# Side-chain changes in a minibinder against phosphoglycerate mutase

The target is the 2,3-diphosphoglycerate-dependent phosphoglycerate mutase from Pseudomonadota.

Target sequence: MSPSLPTPGAPPRGHTDLVLIRHGVTGWNRERRFQGQTDIELDEEGLAQAALTGRRLAAWQVDAVYTSDLSRARQTAEPIAAVRGLPVRIEPRLRERHYGSFEGRTHEELERHQAEAWRRWRQREPDFVLPGGGESLRAFHARVAAALSELARAHRGQTVVAVTHGGVLDIVYRIATGMPLEAPRGHDLLNASLNRIRWDGSAFSLVAWADVAHLAAAPQAPLDEVGARRRPDPLESRVPRDTGATR

Starting binder: MRITEEQFFRLLRFAAALYKMAMRRAREGDPRAAELARQAEEYMAEIVERFEAGEPMDELIRSIERLFEELAA

Backbone model:
Amino acid sequence: MSPSLPTPGAPPRGHTDLVLIRHGVTGWNRERRFQGQTDIELDEEGLAQAALTGRRLAAWQVDAVYTSDLSRARQTAEPIAAVRGLPVRIEPRLRERHYGSFEGRTHEELERHQAEAWRRWRQREPDFVLPGGGESLRAFHARVAAALSELARAHRGQTVVAVTHGGVLDIVYRIATGMPLEAPRGHDLLNASLNRIRWDGSAFSLVAWADVAHLAAAPQAPLDEVGARRRPDPLESRVPRDTGATR
Amino acid sequence: MRITEEQFFRLLRFAAALYKMAMRRAREGDPRAAELARQAEEYMAEIVERFEAGEPMDELIRSIERLFEELAA
Repeated sequence: MSPSLPTPGAPPRGHTDLVLIRHGVTGWNRERRFQGQTDIELDEEGLAQAALTGRRLAAWQVDAVYTSDLSRARQTAEPIAAVRGLPVRIEPRLRERHYGSFEGRTHEELERHQAEAWRRWRQREPDFVLPGGGESLRAFHARVAAALSELARAHRGQTVVAVTHGGVLDIVYRIATGMPLEAPRGHDLLNASLNRIRWDGSAFSLVAWADVAHLAAAPQAPLDEVGARRRPDPLESRVPRDTGATR
Repeated sequence: MRITEEQFFRLLRFAAALYKMAMRRAREGDPRAAELARQAEEYMAEIVERFEAGEPMDELIRSIERLFEELAA
């Protein structure tokens, strides 16, 4: 655990900061299986990551803790809320994309046995509805955007933690930066990472992304298995700067 | 006694495994298991807090060993 990391300050008056956190590692993350809305729990390393994350946030000003209702997200949220004495609030719109028939499958299995659906998913076709009751990318984007907007408006002047999933973080990044839904991903989506965006009353902007400083002592690097990474984003850093005042 | 970063992570993962054991027993109807799970969760937080502060781990390690013994019984 790194000593004495800077704590972020409160957002400017009338603004909301959202600290979005990808849940800790699961066995299916390691196997590179799509999880979607299948209710997979954290493995032992994921639980350790959640404890480290809670400790990291103990000195932060956190006014509310929200989570996806999937077990892996709730398990990550629990130590964060506990160190602040806050209730864990459920926000189902923060669930991972419903992946339909992809759930439980590896990339290799899908390429072999659902090749057409796999191709369309890889091409990021916004209106392609994943077979087996899955969500299109556009529908997924819409519900994430609605949740972010509602949380931001409800918590003006506050910092809110929201525990969620890799696909949700991808959408959040695109909302905060103006990146198109179809564009190839170049940003990290690391398990147990802290990802901060700010609402100014009309729009979100990126404050910090992919912050894993609290995981530096861990023997395994955090995972990013959602999709192919393309290029480093110049707005990302290994240890993002705190943009707030020191308390 | 102070511990190394490697020992710290192993201890933290051990406590996480105890939490999973306790939760499994709670789902199977063991009336004491929910409390044991809560203890494991508290121990995980305490491991991180004490390591960050450079504090001795001896008493905490013994508490965790006793929790394992209770779960093994």

All structures and binding changes here are computed predictions, not laboratory measurements.

## Ala16 to Phe and Val48 to Met

The first round mutates binder Ala16 to Phe and Val48 to Met, giving a large predicted loss. In the starting design, Ala16 lies against target Glu44 and Leu47, and Val48 against target Ala51, Leu52 and Arg55. The variant has no reliable placement. Either larger side chain could crowd the interface, and the start remains the baseline.

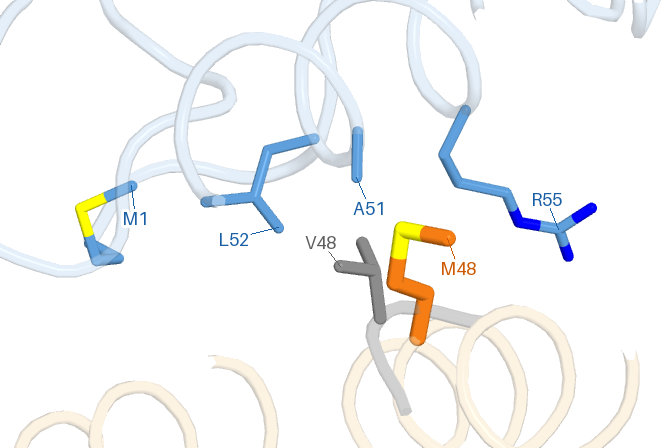
Binder Val48 to Met, with the old side chain in gray, the new one in orange, and target Ala51, Leu52 and Arg55 in blue. Dashes in these pictures mark polar contacts in a single prediction; the description keeps to bonds found in a majority of the models.

## Glu5 to Pro

With binder Glu5 to Pro, computed binding goes up sharply. Glu5, early in the first helix, only grazes target Met1 and Ala217, and proline makes no lasting contact, so contacts do not explain the gain. Proline may steady the start of the helix. This variant becomes the baseline.

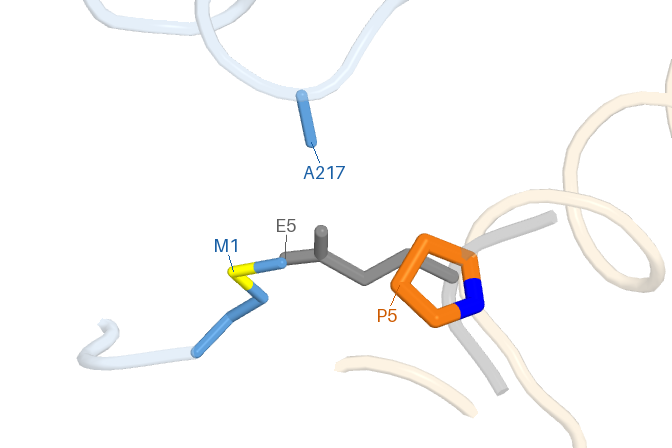
Binder Glu5 to Pro, with target Met1 and Ala217.

## Val48 to Ile and Phe68 to Tyr

A binder carrying Val48 to Ile and Phe68 to Tyr is predicted to bind better. Isoleucine meets the same target residues as valine, Ala51, Leu52 and Arg55, and its extra carbon may fill the space more fully. Binder position 68, in the third helix, has no persistent target contact with either ring. Neither mutation can be credited alone, and both join the baseline.

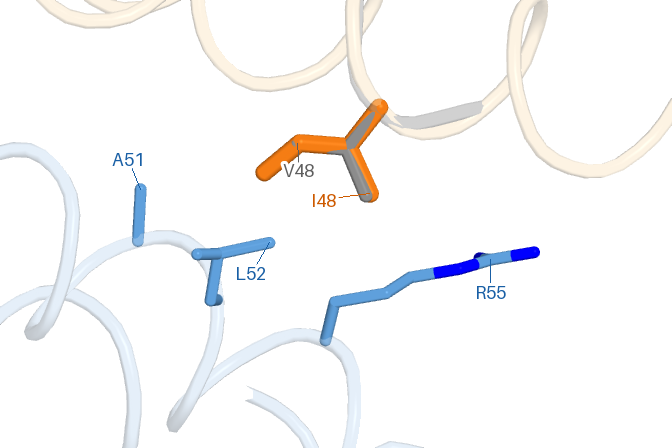
Binder Val48 to Ile beside target Ala51, Leu52 and Arg55, with the old binder superimposed on the new pose.

## Phe9 to Tyr and Arg13 to Lys

Together, binder Phe9 to Tyr and Arg13 to Lys are predicted to be advantageous. The ring at position 9 stays against target Ala218 and Pro219, but trades target Leu52 for contact and a hydrogen bond with Glu45. Lys13 touches that glutamate as arginine did, without the close approach to the like-charged target Arg30. The new bond, reduced repulsion or both may help, and the two mutations are carried forward.

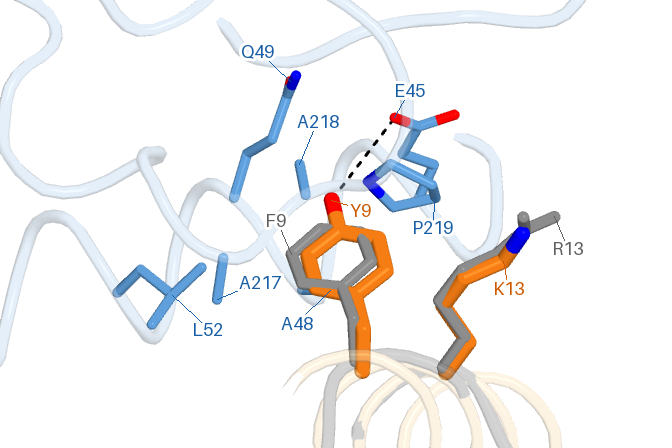
Binder Phe9 to Tyr and Arg13 to Lys, with target Glu45, Leu52, Ala218 and Pro219.

## Lys20 to Asn

Computed binding goes down steeply on mutating binder Lys20 to Asn. The lysine lies along target Glu44 and Leu47 and forms a salt bridge with the former, whereas the variant cannot be placed with confidence. Short, neutral asparagine probably replaces neither the packing nor the charge. The baseline keeps Lys20.

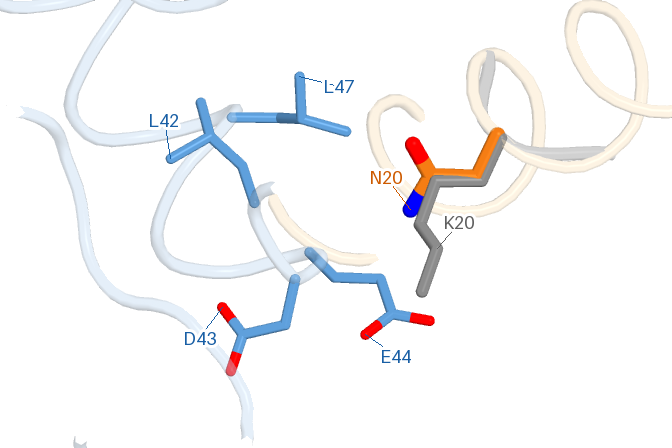
Binder Lys20 to Asn, overlaid on the baseline pose, with target Leu42, Asp43, Glu44 and Leu47.

## Leu12 to Thr and Lys20 to Tyr

Combining Leu12 to Thr with Lys20 to Tyr is expected to give a much weaker binder. In the baseline, binder Leu12 covers target Ala48 and Leu52, while Lys20 pairs with target Glu44. No dependable complex emerges for the variant. Lost hydrophobic surface and lost charge are both plausible causes, and neither mutation is kept.

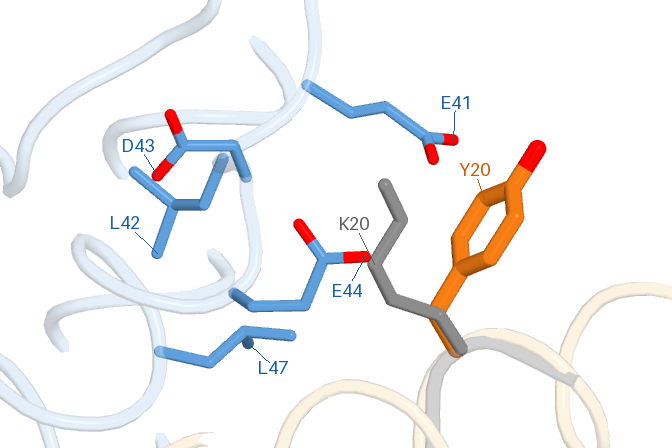
Binder Lys20 to Tyr, overlaid on the baseline pose, with target Glu41 through Glu44 and Leu47.

## Lys20 to His and Glu49 to Asp

This round pairs binder Lys20 to His with Glu49 to Asp, for a predicted loss. Histidine touches target Asp43, Glu44 and Leu47 and hydrogen-bonds to Glu44 and the Leu42 backbone, but forms no salt bridge. Asp49 preserves the glutamate's ion pair with target Arg55. The hydrogen bonds may not repay the missing charge, though the shorter aspartate could also matter. The baseline stands.

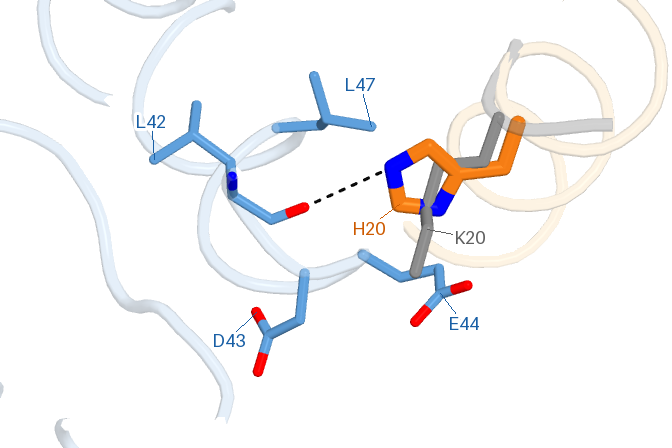
Binder Lys20 to His, with target Leu42, Asp43, Glu44 and Leu47.

## Tyr19 to Phe

Binder Tyr19 to Phe is predicted to be tolerated, leaving computed binding about level. Both rings rest on target Leu47, which suggests that the hydroxyl adds little. A like-charge approach between binder Glu41 and target Glu78 disappears without evident benefit. The baseline retains tyrosine.

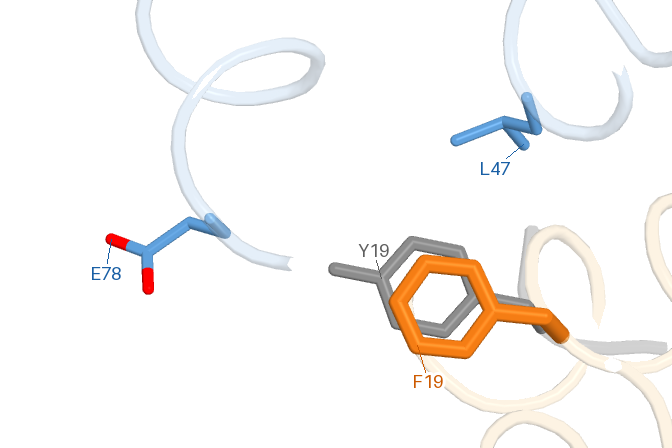
Binder Tyr19 to Phe, with target Leu47 and Glu78.

## Ala17 to Ile and Glu52 to Leu

A large predicted loss follows binder Ala17 to Ile and Glu52 to Leu. Ile17 presses on target Glu44, which alanine only brushed, and the new leucine stays against target Arg55 without the salt bridge. Binder Tyr9 also loses its hydrogen bond to target Glu45, and Lys20 its packing against target Glu44. The missing ion pair or the added bulk at position 17 could be responsible. Both mutations are dropped.

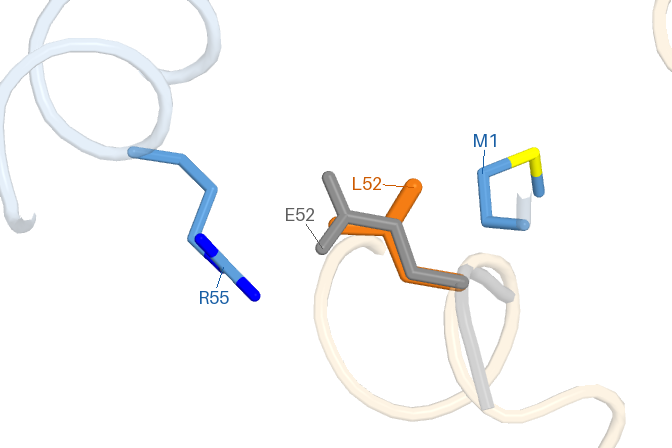
Binder Glu52 to Leu, with target Met1 and Arg55.

## Tyr9 to Arg and Glu52 to His

With Tyr9 to Arg and Glu52 to His, the binder is predicted to bind far worse. The mutations remove the ring that meets target Glu45, Ala218 and Pro219 and the carboxylate that pairs with target Arg55. The resulting pose is too uncertain to show new contacts, and the two effects cannot be separated. The baseline is unchanged.

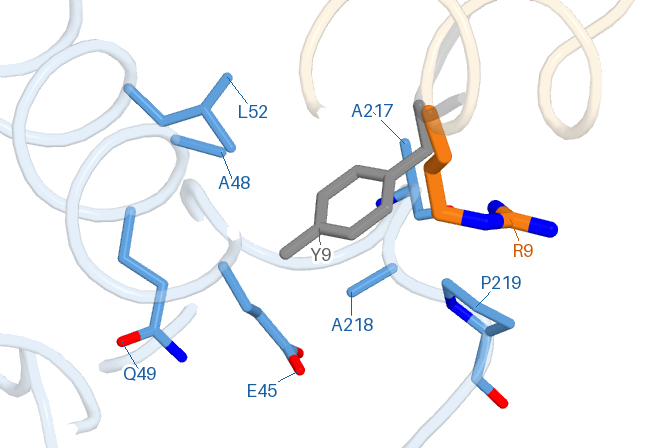
Binder Tyr9 to Arg, overlaid on the baseline pose, with target Glu45, Ala218 and Pro219.

## Ala16 to Leu

Binder Ala16 to Leu is predicted to be severely damaging. Alanine's methyl group sits against target Glu44 and Leu47, and with leucine the binder finds no convincing position. Along with the earlier variant containing Phe16, this suggests that the helices approach too closely here for a large side chain. Alanine stays.

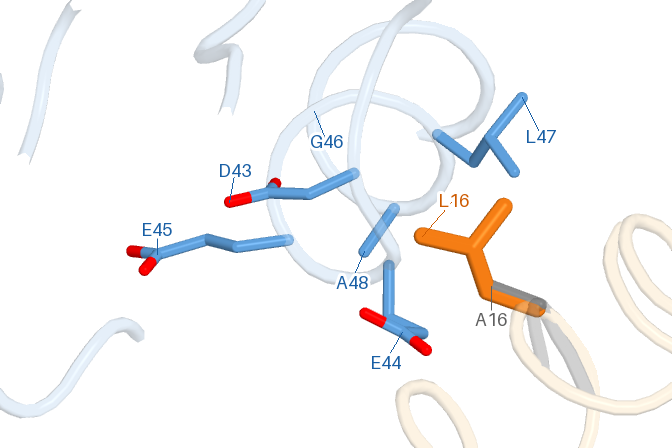
Binder Ala16 to Leu, overlaid on the baseline pose, with target Asp43 through Ala48.

## Tyr19 to Ser

Mutating binder Tyr19 to Ser sends computed binding far down. Serine does not maintain the ring's contact with target Leu47, and binder Lys20 loses its salt bridge to target Glu44. Since phenylalanine is tolerated, the useful feature seems to be the ring's hydrophobic bulk. Tyr19 remains in the baseline.

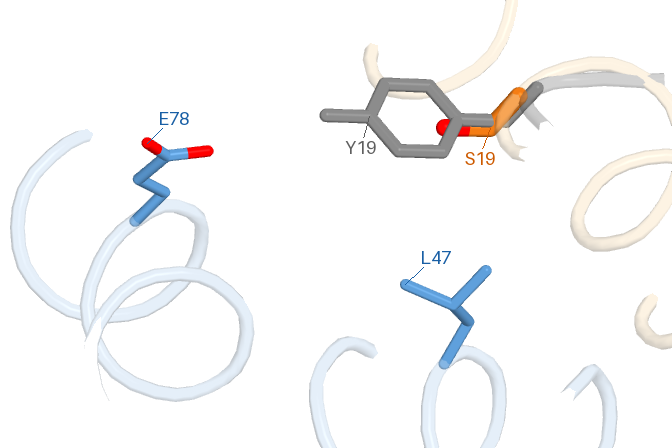
Binder Tyr19 to Ser, with target Leu47 and Glu78.

## Ile48 to Met

The Ile48 to Met variant is expected to be a far weaker binder. Where isoleucine spans target Ala51, Leu52 and Arg55, methionine holds only Leu52. The binder shifts, and its Lys20 loses both packing and ion pairing with target Glu44. Compact, beta-branched side chains appear to fit better than a long, flexible one, so methionine may also have contributed to the first round's loss. Ile48 is retained.

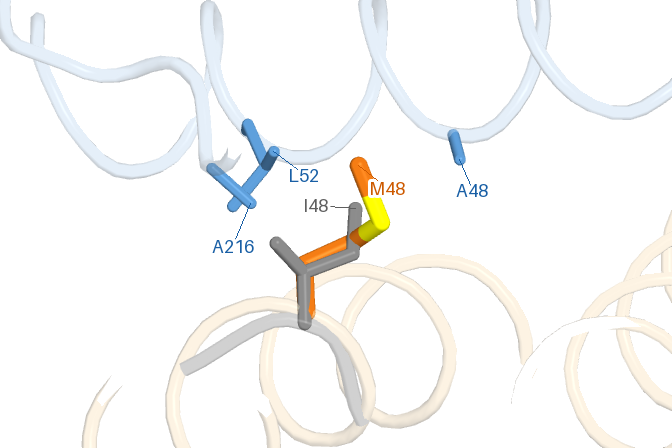
Binder Ile48 to Met beside target Ala48, Leu52 and Ala216, with the old binder superimposed on the new pose.

## Arg27 to Tyr and Glu52 to Val

Binder Arg27 to Tyr and Glu52 to Val bring a large predicted loss. The original residues form salt bridges with target Glu41 and Arg55, respectively, and the variant has no well-defined binding mode. Removing charge pairs on both sides of the site is a likely cause, though their shares are unknown. Neither mutation enters the baseline.

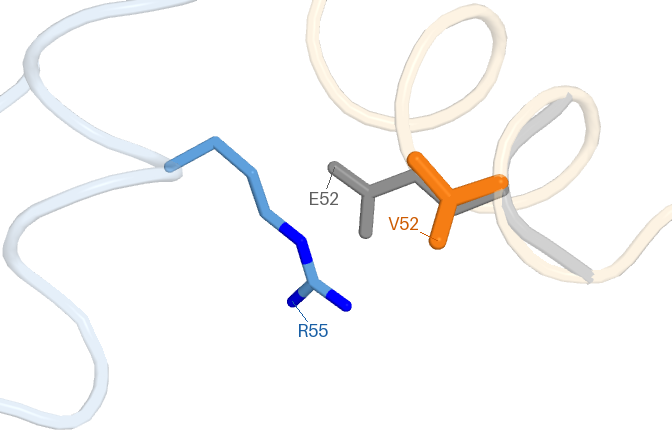
Binder Glu52 to Val, overlaid on the baseline pose, with target Arg55.

## Tyr9 to Gln

After Tyr9 to Gln, the binder is predicted to bind much worse. Tyrosine links target Glu45 with the loop residues Ala218 and Pro219, whereas glutamine holds no consistent contact. The pose moves, and binder Lys20 loses its ion pair with target Glu44. Hydrogen-bonding ability apparently cannot substitute for a broad ring, and the baseline keeps Tyr9.

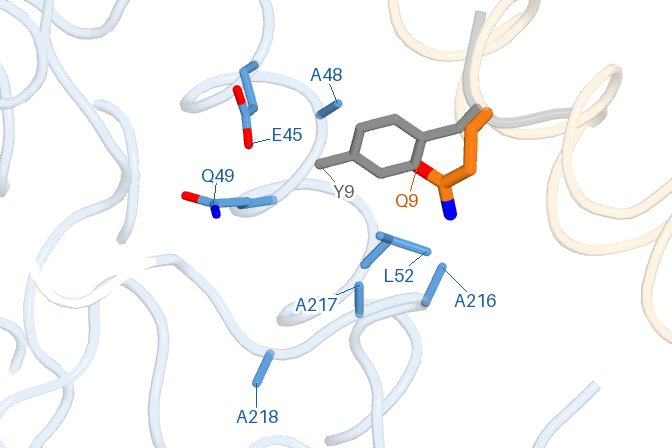
Binder Tyr9 to Gln, with target Glu45, Ala48, Leu52 and Ala218.

## Lys20 to Phe and Met44 to Leu

Computed binding goes down with binder Lys20 to Phe and Met44 to Leu. Phenylalanine spreads over target Leu42, Asp43, Glu44 and Leu47 but cannot form lysine's salt bridge. Leu44 settles against target Leu47, where methionine only skimmed Leu47 and Ala51. The added packing may not offset the lost charge, although neither mutation is isolated. The baseline holds.

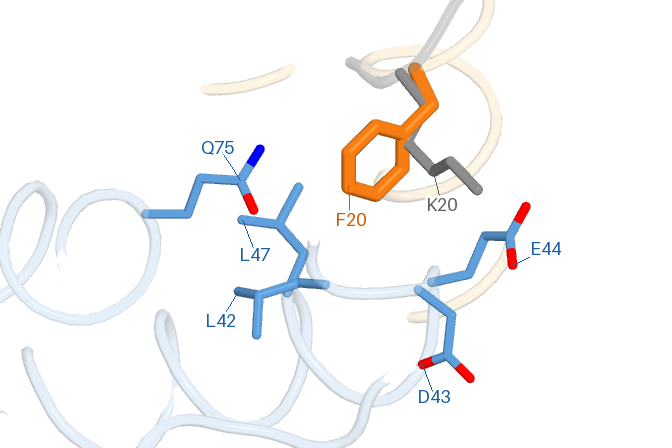
Binder Lys20 to Phe, with target Leu42, Asp43, Glu44 and Leu47.

## The final design and what the target favors

The best design of the series carries Glu5 to Pro, Phe9 to Tyr, Arg13 to Lys, Val48 to Ile and Phe68 to Tyr. It is predicted to bind far better than the start, with a confidently modelled interface.

Final binder: MRITPEQFYRLLKFAAALYKMAMRRAREGDPRAAELARQAEEYMAEIIERFEAGEPMDELIRSIERLYEELAA

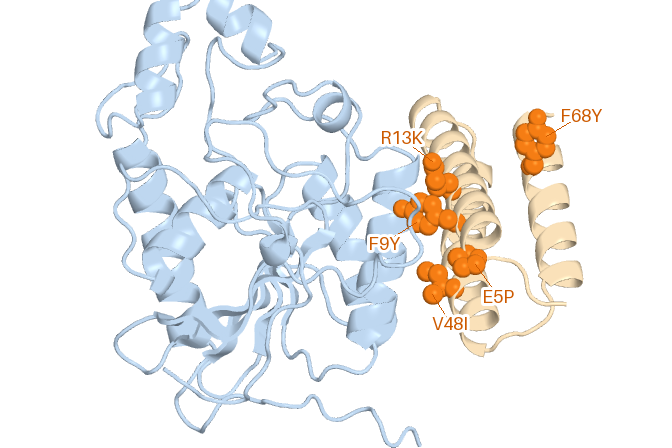
The final complex, with the target in pale blue, the binder in pale orange, and side chains that differ from the start as orange spheres.

The predictions favor a closely fitted hydrophobic face against the target helix bearing Leu47, Ala48, Ala51 and Leu52. On the binder, Phe8 and Leu12 supply part of this face, alongside a small residue at 16, an aromatic ring at 19 and a beta-branched residue at 48. Binder position 9 favors a ring that reaches target Ala218 and Pro219, with tyrosine adding a hydrogen bond to target Glu45. Proline is favored over glutamate at binder position 5, despite lacking a stable contact.

Around this core, the predictions favor complementary charges: binder Lys20 for target Glu44, binder Arg27 for target Glu41, and binder Glu49 and Glu52 for target Arg55. Of these, only Lys20 is tested by a single mutation. The changes to avoid are bulk at binder position 16, methionine at 48, loss of the rings at 9 or 19, and neutral replacements for the salt-bridging residues, even when they add other contacts.